Researcher: The target is a Rieske (2Fe-2S) protein from Planctomycetota: MAAVNLIEATAVPTGQAAEVVANGRIFAVFNVDGQFRVIDGICPHAGGPLGKGMLRGNIVTCPWHGWQFNVESGHHCLNQRLCQKTYDSRVENNQVVIDLE

The starting nanobody, numbered sequentially along its chain, is: QVQLQESGGGLVQAGGSLRLSCAASGRSISNYNMGWYRQAPGKERELVATILSDGIPEYADSVRGRFTIARDNAKNTVYLQMNSLNPEDTAVYYCNALLLYREGYTFYEYWGQGTQVTVSS

Computed backbone of the complex, before any changes:
Amino acid sequence: MAAVNLIEATAVPTGQAAEVVANGRIFAVFNVDGQFRVIDGICPHAGGPLGKGMLRGNIVTCPWHGWQFNVESGHHCLNQRLCQKTYDSRVENNQVVIDLE
Amino acid sequence: QVQLQESGGGLVQAGGSLRLSCAASGRSISNYNMGWYRQAPGKERELVATILSDGIPEYADSVRGRFTIARDNAKNTVYLQMNSLNPEDTAVYYCNALLLYREGYTFYEYWGQGTQVTVSS
């Protein structure tokens, strides 16, 4: 497990999403009413950037084809068999931090 | 700007059917992803079905096989055919239109005012 700083917490205001490249991987970071949620950033439909999606509550809409995911659970809203990997996050020193294997 | 007006709700007995309509005005819906959401008393609004601008439908597991979403771009209208209704389908149903601009990642979203569906046992 290694701690990875993804993005400054203040760079992602509440209700907003951000795409982050770290350790050769793409993440999506969401601020849901002060709670930071982190999932794999590549939409499984066609590779669209979930971190550039529209966030409404816990639901992100992919900007390419409109697939919707719950950012807390990672599940696609209509097809529960589709699930983005989620990462537990914390804020340390104004950084959104996750632990990677 | 798109204006959305739902119709076709009402009271129906369990096992019955209703067809909801969502008439759009202001702009053609041909490039919009259209959706139906519902909100039961005391619950959060939930996604029920979508039909993308390319015509591909998707459904929540709770309604798959019972509900059918369809779009008629010539009439600027989206439909939700609801069969085999049960009391848990009781909710206000809302139409939603979402336009996605890939350049600049801009979204335009519009909601109707809702239509009540009540399913009695």

Modeller: All structures and binding outcomes here are computed predictions, with no experiment behind them.

Researcher: The first step is E58Y+F107Y. What happens?

Modeller: Computed binding goes down, so the start remains the reference. The mutations put tyrosines in CDR2 and CDR3, but neither design docks in a reliable position, so contacts cannot explain the loss.

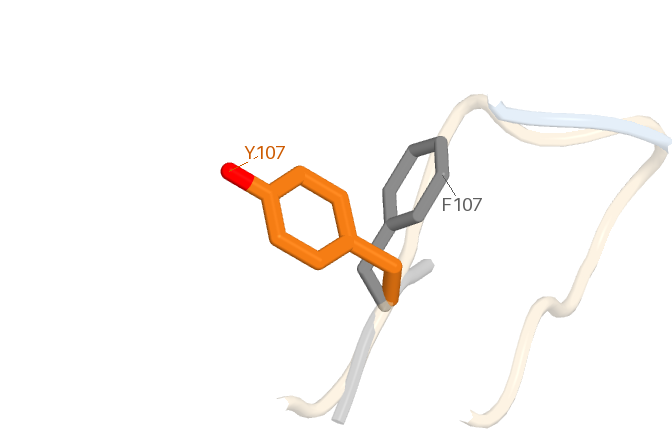
F107Y, with the old binder laid onto the new pose, the old side chain gray and the new orange; target residues, blue in close-ups, are too distant to draw. Dashes in these pictures mark polar contacts in a single prediction; the description keeps to bonds found in a majority of the models.

Researcher: What about L98N in CDR3?

Modeller: It comes out behind in the prediction. A polar amide replaces a hydrophobic side chain, but the binder's placement stays too uncertain to say why that matters.

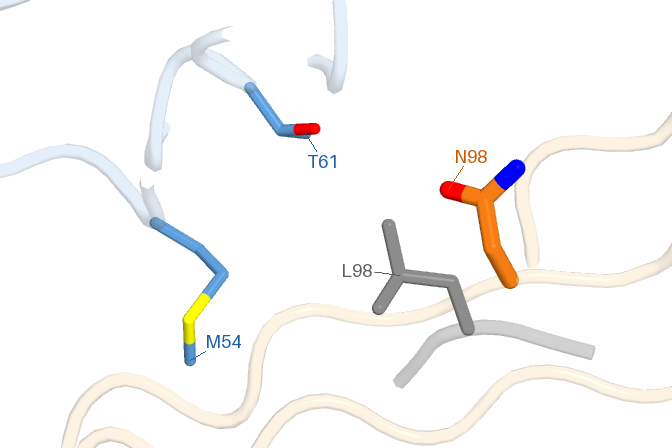
L98N, with target M54 and T61.

Researcher: And T50V+L98V?

Modeller: The calculation disfavors the pair. CDR2 loses a hydroxyl and a CDR3 side chain shortens, again without a trustworthy pose to interpret.

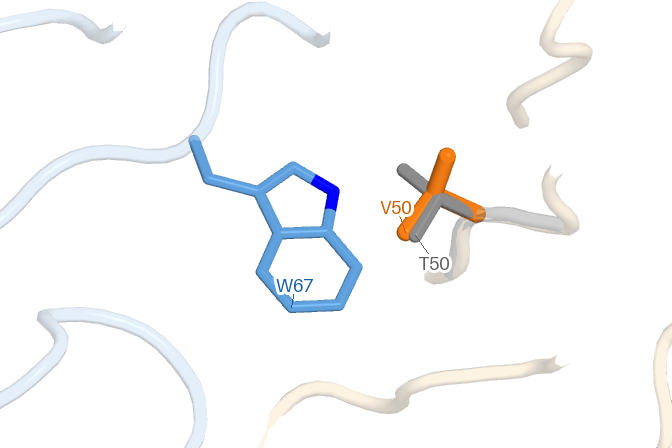
T50V and target W67, with the old binder laid onto the new pose.

Researcher: What does E58D do?

Modeller: It is predicted to boost binding and becomes the reference. The binder now has a credible pose, with its D58 against target L78. Aspartate keeps the charge and is one methylene shorter, so it may fit better beside that loop.

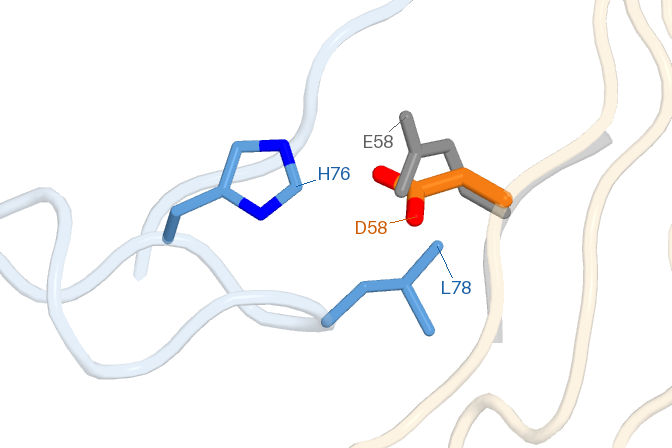
E58D, with target H76 and L78.

Researcher: Next is I56D+Y59E, both in CDR2.

Modeller: Computed binding goes up, and both are kept. Binder position 56 has no stable target contact before or after, while 59 still only grazes target L78. The gains lie elsewhere: binder L47 meets target Q68, binder R64 hydrogen-bonds to the backbone of target L78, and binder F107 reaches target C62. The acidic pair may shift how the binder sits, though neither mutation can be credited alone.

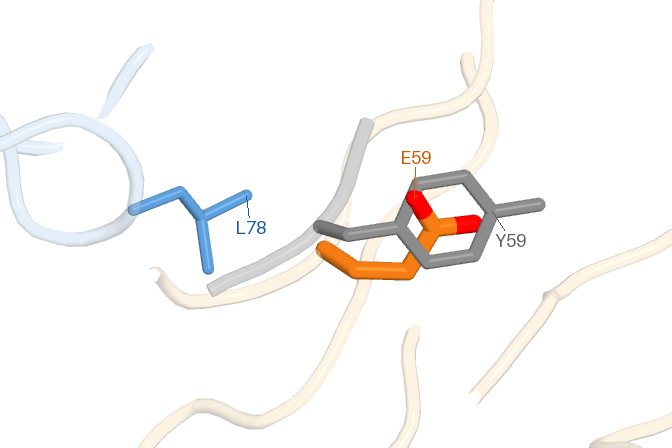
Y59E, with target L78.

Researcher: How does E59I+F107W fare?

Modeller: It falls far behind the reference in the prediction. In CDR3, F107 lies across target G53, M54, T61, C62 and P63, whereas tryptophan keeps only G53 and M54. Binder position 59 still skims target L78. The larger ring probably fits this patch poorly, although the mutations are not separated.

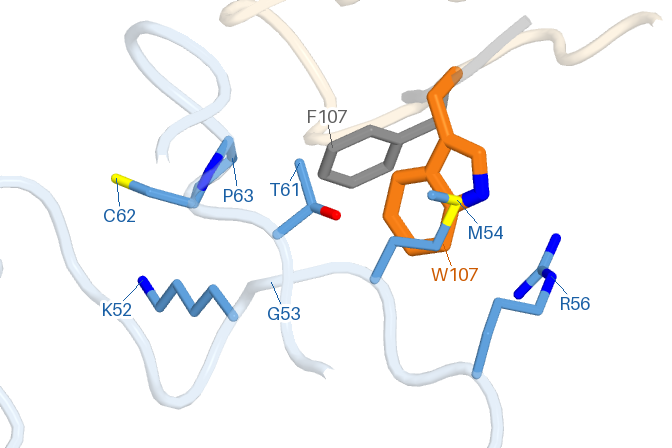
F107W, with target residues including G53, M54, T61, C62 and P63.

Researcher: And L52E+P57A in CDR2?

Modeller: This design is more likely to bind, by the model, and is the new reference. Binder position 52 brushes target H65 and W67 either way, and 57 has no lasting contact. Binder L47 even loses its packing against target Q68, so the contacts leave the gain unexplained.

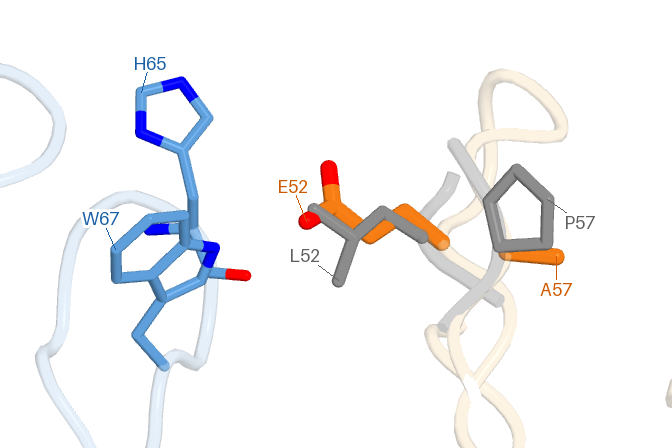
L52E+P57A, with target H65 and W67.

Researcher: What follows from N33S+E109L?

Modeller: Computed binding drops sharply. In the reference, N33 in CDR1 hydrogen-bonds to the backbone of target H65, and E109 in CDR3 forms a salt bridge with target R56. Serine is shorter, leucine has no charge, and the variant no longer docks reliably. Either mutation could be responsible.

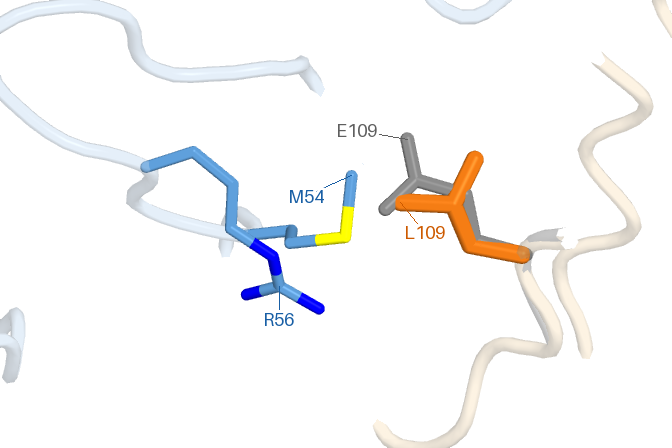
E109L and target M54 and R56, with the variant laid onto the earlier design's pose.

Researcher: What about N33A alone?

Modeller: It is strongly disfavored by the calculation. Alanine loses the hydrogen bond to the backbone of target H65 and finds no steady contact in its place. This isolates binder N33 and suggests that its amide is an anchor.

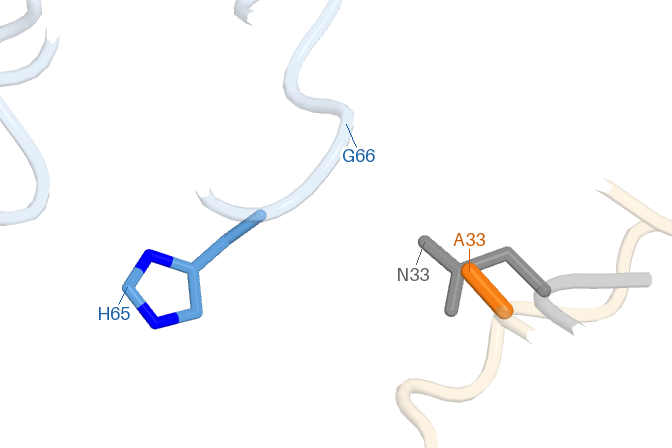
N33A, with target H65 and G66.

Researcher: And F107Y by itself?

Modeller: It is predicted to diminish binding. Of the target patch under phenylalanine, tyrosine retains only M54. The added hydroxyl may be hard to accommodate there, displacing the ring.

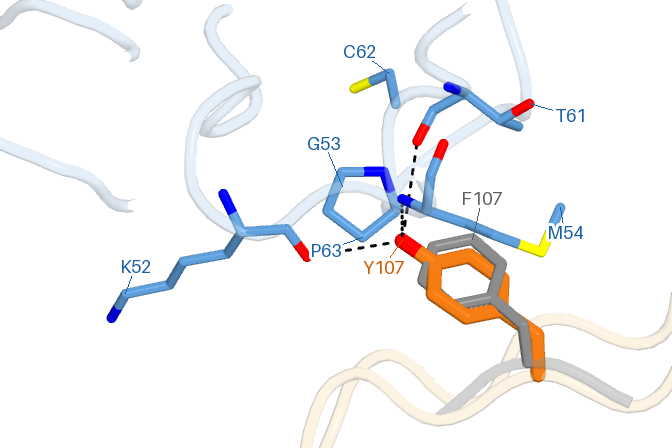
F107Y, with target K52, G53, M54, T61, C62 and P63.

Researcher: What does E59V give?

Modeller: Computed binding is essentially unchanged, and the reference keeps E59. Both side chains only graze target L78, which suggests that the charge here matters little.

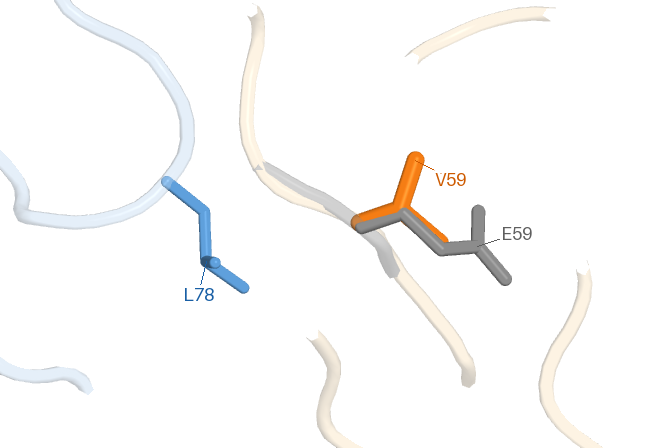
E59V, with target L78.

Researcher: How about E52M?

Modeller: The variant is less likely to bind, by the model. Methionine brushes target G66 as well as H65 and W67, without firm packing. A polar residue may suit this lightly engaged CDR2 position better, but the contacts do not settle it.

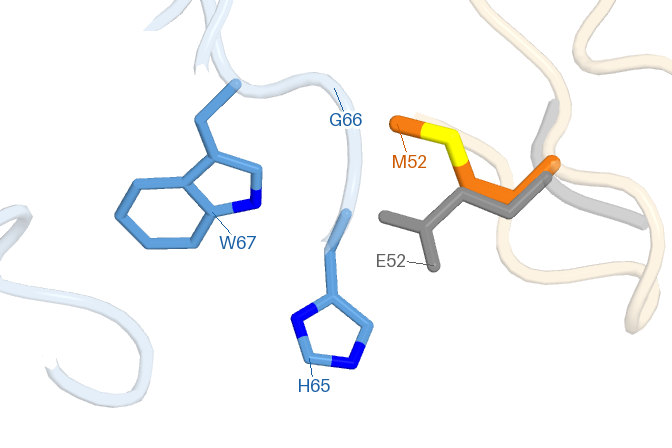
E52M, with target H65, G66 and W67.

Researcher: The next step is E59A+F107G.

Modeller: Computed binding goes down. Binder position 59 still skims target L78, but removing the ring at 107 leaves only a faint touch on target M54. Binder Y105 also loses target P49 and P63. Binder L47, L98 and L100 gain packing against target Q68, M54 and P63 respectively, apparently too little to compensate. Since E59V is neutral, the missing ring is the likelier cause.

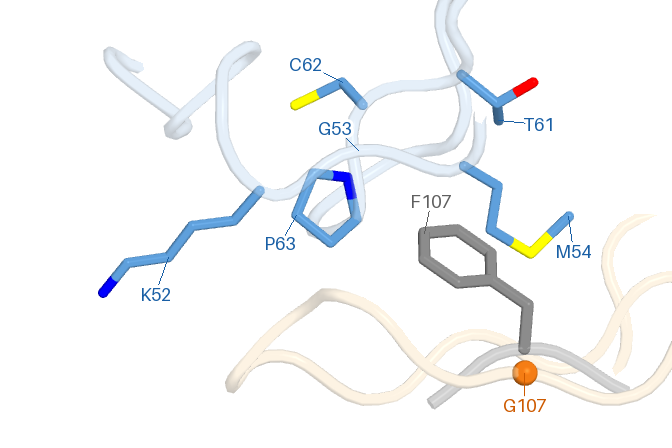
F107G, with target K52, G53, M54, T61, C62 and P63.

Researcher: And G104T in CDR3?

Modeller: It comes out ahead in the prediction and joins the reference. Neither residue holds a contact with the target. Threonine restricts the backbone more than glycine and might steady the loop, but that is an inference the contacts cannot confirm.

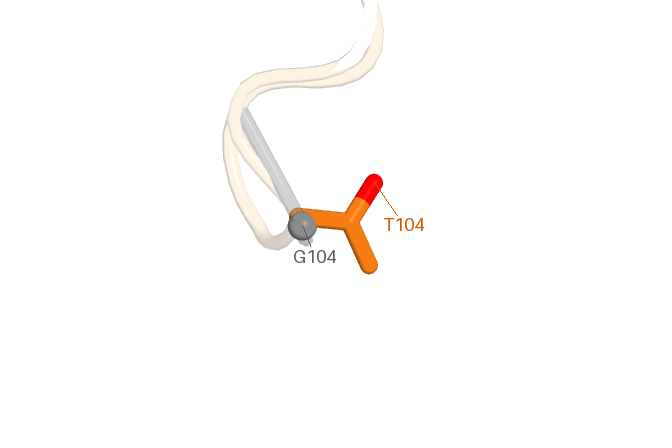
G104T, with no target residue near enough to draw.

Researcher: What happens with R102V+F107L, also in CDR3?

Modeller: The pair is predicted to diminish binding greatly. Binder R102 rests against target W64 and hydrogen-bonds to its backbone and to target H65. Valine, lacking side-chain donors, keeps only the packing. Binder L107 holds target M54, T61 and P63 but loses G53 and C62. Both losses plausibly contribute, despite new packing of binder E109 against target M54.

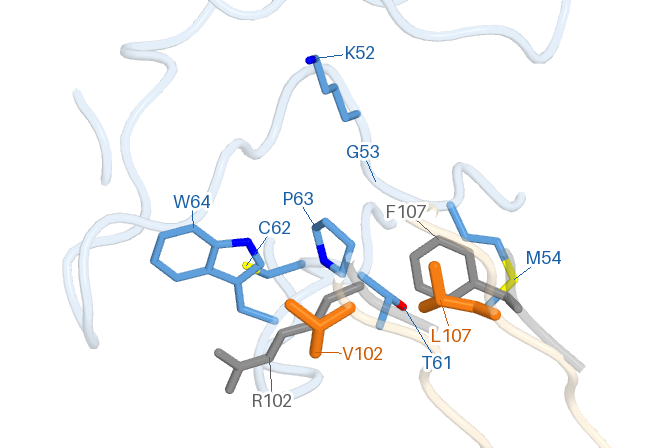
R102V+F107L, with target residues including G53, M54, T61, C62, P63 and W64.

Researcher: What about Y105K?

Modeller: The design becomes much less likely to bind, by the model. This CDR3 tyrosine lies against target P49, K52 and P63. Lysine abandons both prolines and, while still touching K52, brings a positive charge close to it. Lost ring packing and repulsion probably outweigh a new hydrogen bond from binder E52 to target W67.

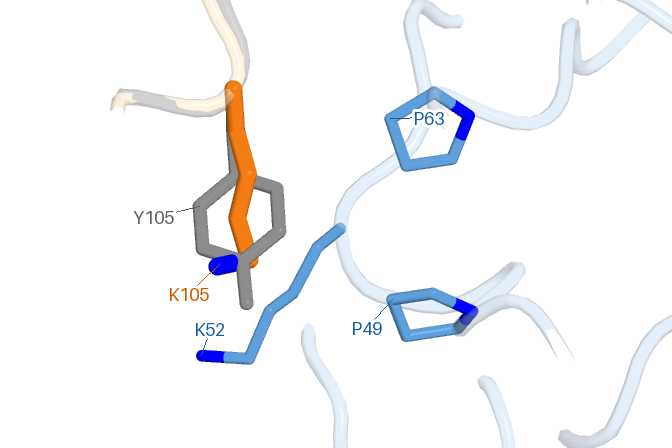
Y105K, with target P49, K52 and P63.

Researcher: And L98I?

Modeller: The calculation disfavors it, so binder L98 stays. Leucine lightly touches target M54 and T61, and isoleucine only M54. Branching nearer the backbone may fit less well, though such faint contacts are weak evidence.

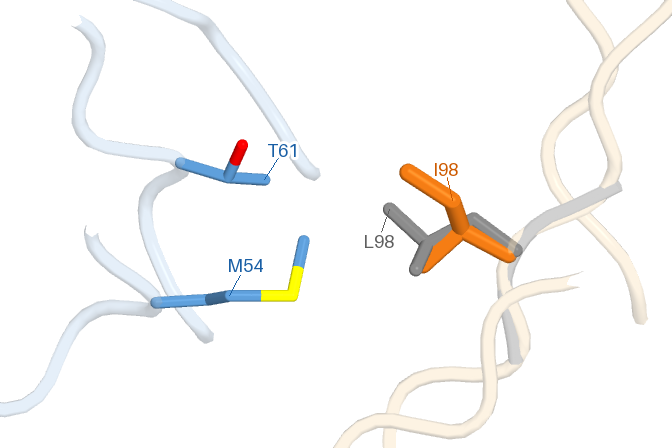
L98I, with target M54 and T61.

Researcher: Which design is best overall?

Modeller: The one carrying L52E+I56D+P57A+E58D+Y59E+G104T, which comes out far ahead of the start in the prediction and has a confidently modelled interface: QVQLQESGGGLVQAGGSLRLSCAASGRSISNYNMGWYRQAPGKERELVATIESDGDADEADSVRGRFTIARDNAKNTVYLQMNSLNPEDTAVYYCNALLLYRETYTFYEYWGQGTQVTVSS

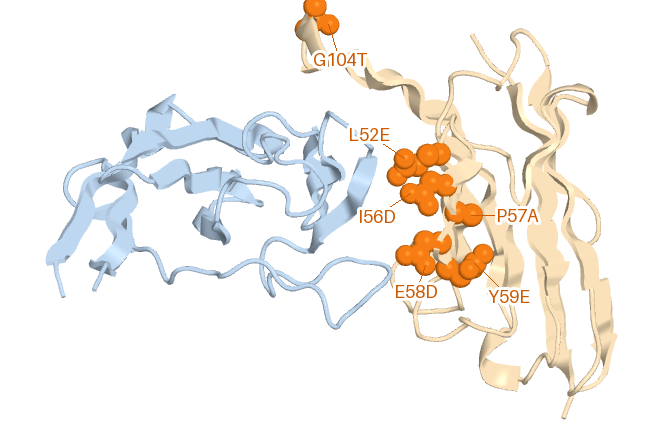
The whole final complex, with the target pale blue, the binder pale orange and side chains that differ from the start as orange spheres.

Researcher: What does this target want from a binder?

Modeller: The predictions favor aromatic packing from CDR3: phenylalanine at 107 over target G53, M54 and T61 to P63, and tyrosine at 105 against target P49, K52 and P63. They also favor hydrogen-bonding side chains at the target's W64 and H65 loop, supplied by binder N33 and R102, with binder L100 packed against target H65.

Target L78 is another focus. Binder L47, T50, A60 and a short aspartate at 58 surround it, while binder D61 and R64 hydrogen-bond to its backbone. Binder D61 also bonds to the backbone of target Q80, and binder Y37 to target Q68.

Most retained mutations lie outside these contacts, in a more acidic CDR2 and at binder position 104, where threonine is favored. Within the binder, the predictions argue against enlarging or trimming F107, shortening N33, replacing E52 with methionine, exchanging L98 or placing a positive charge beside target K52. Keeping binder R102 and E109 also looks prudent, though that evidence comes from paired mutations.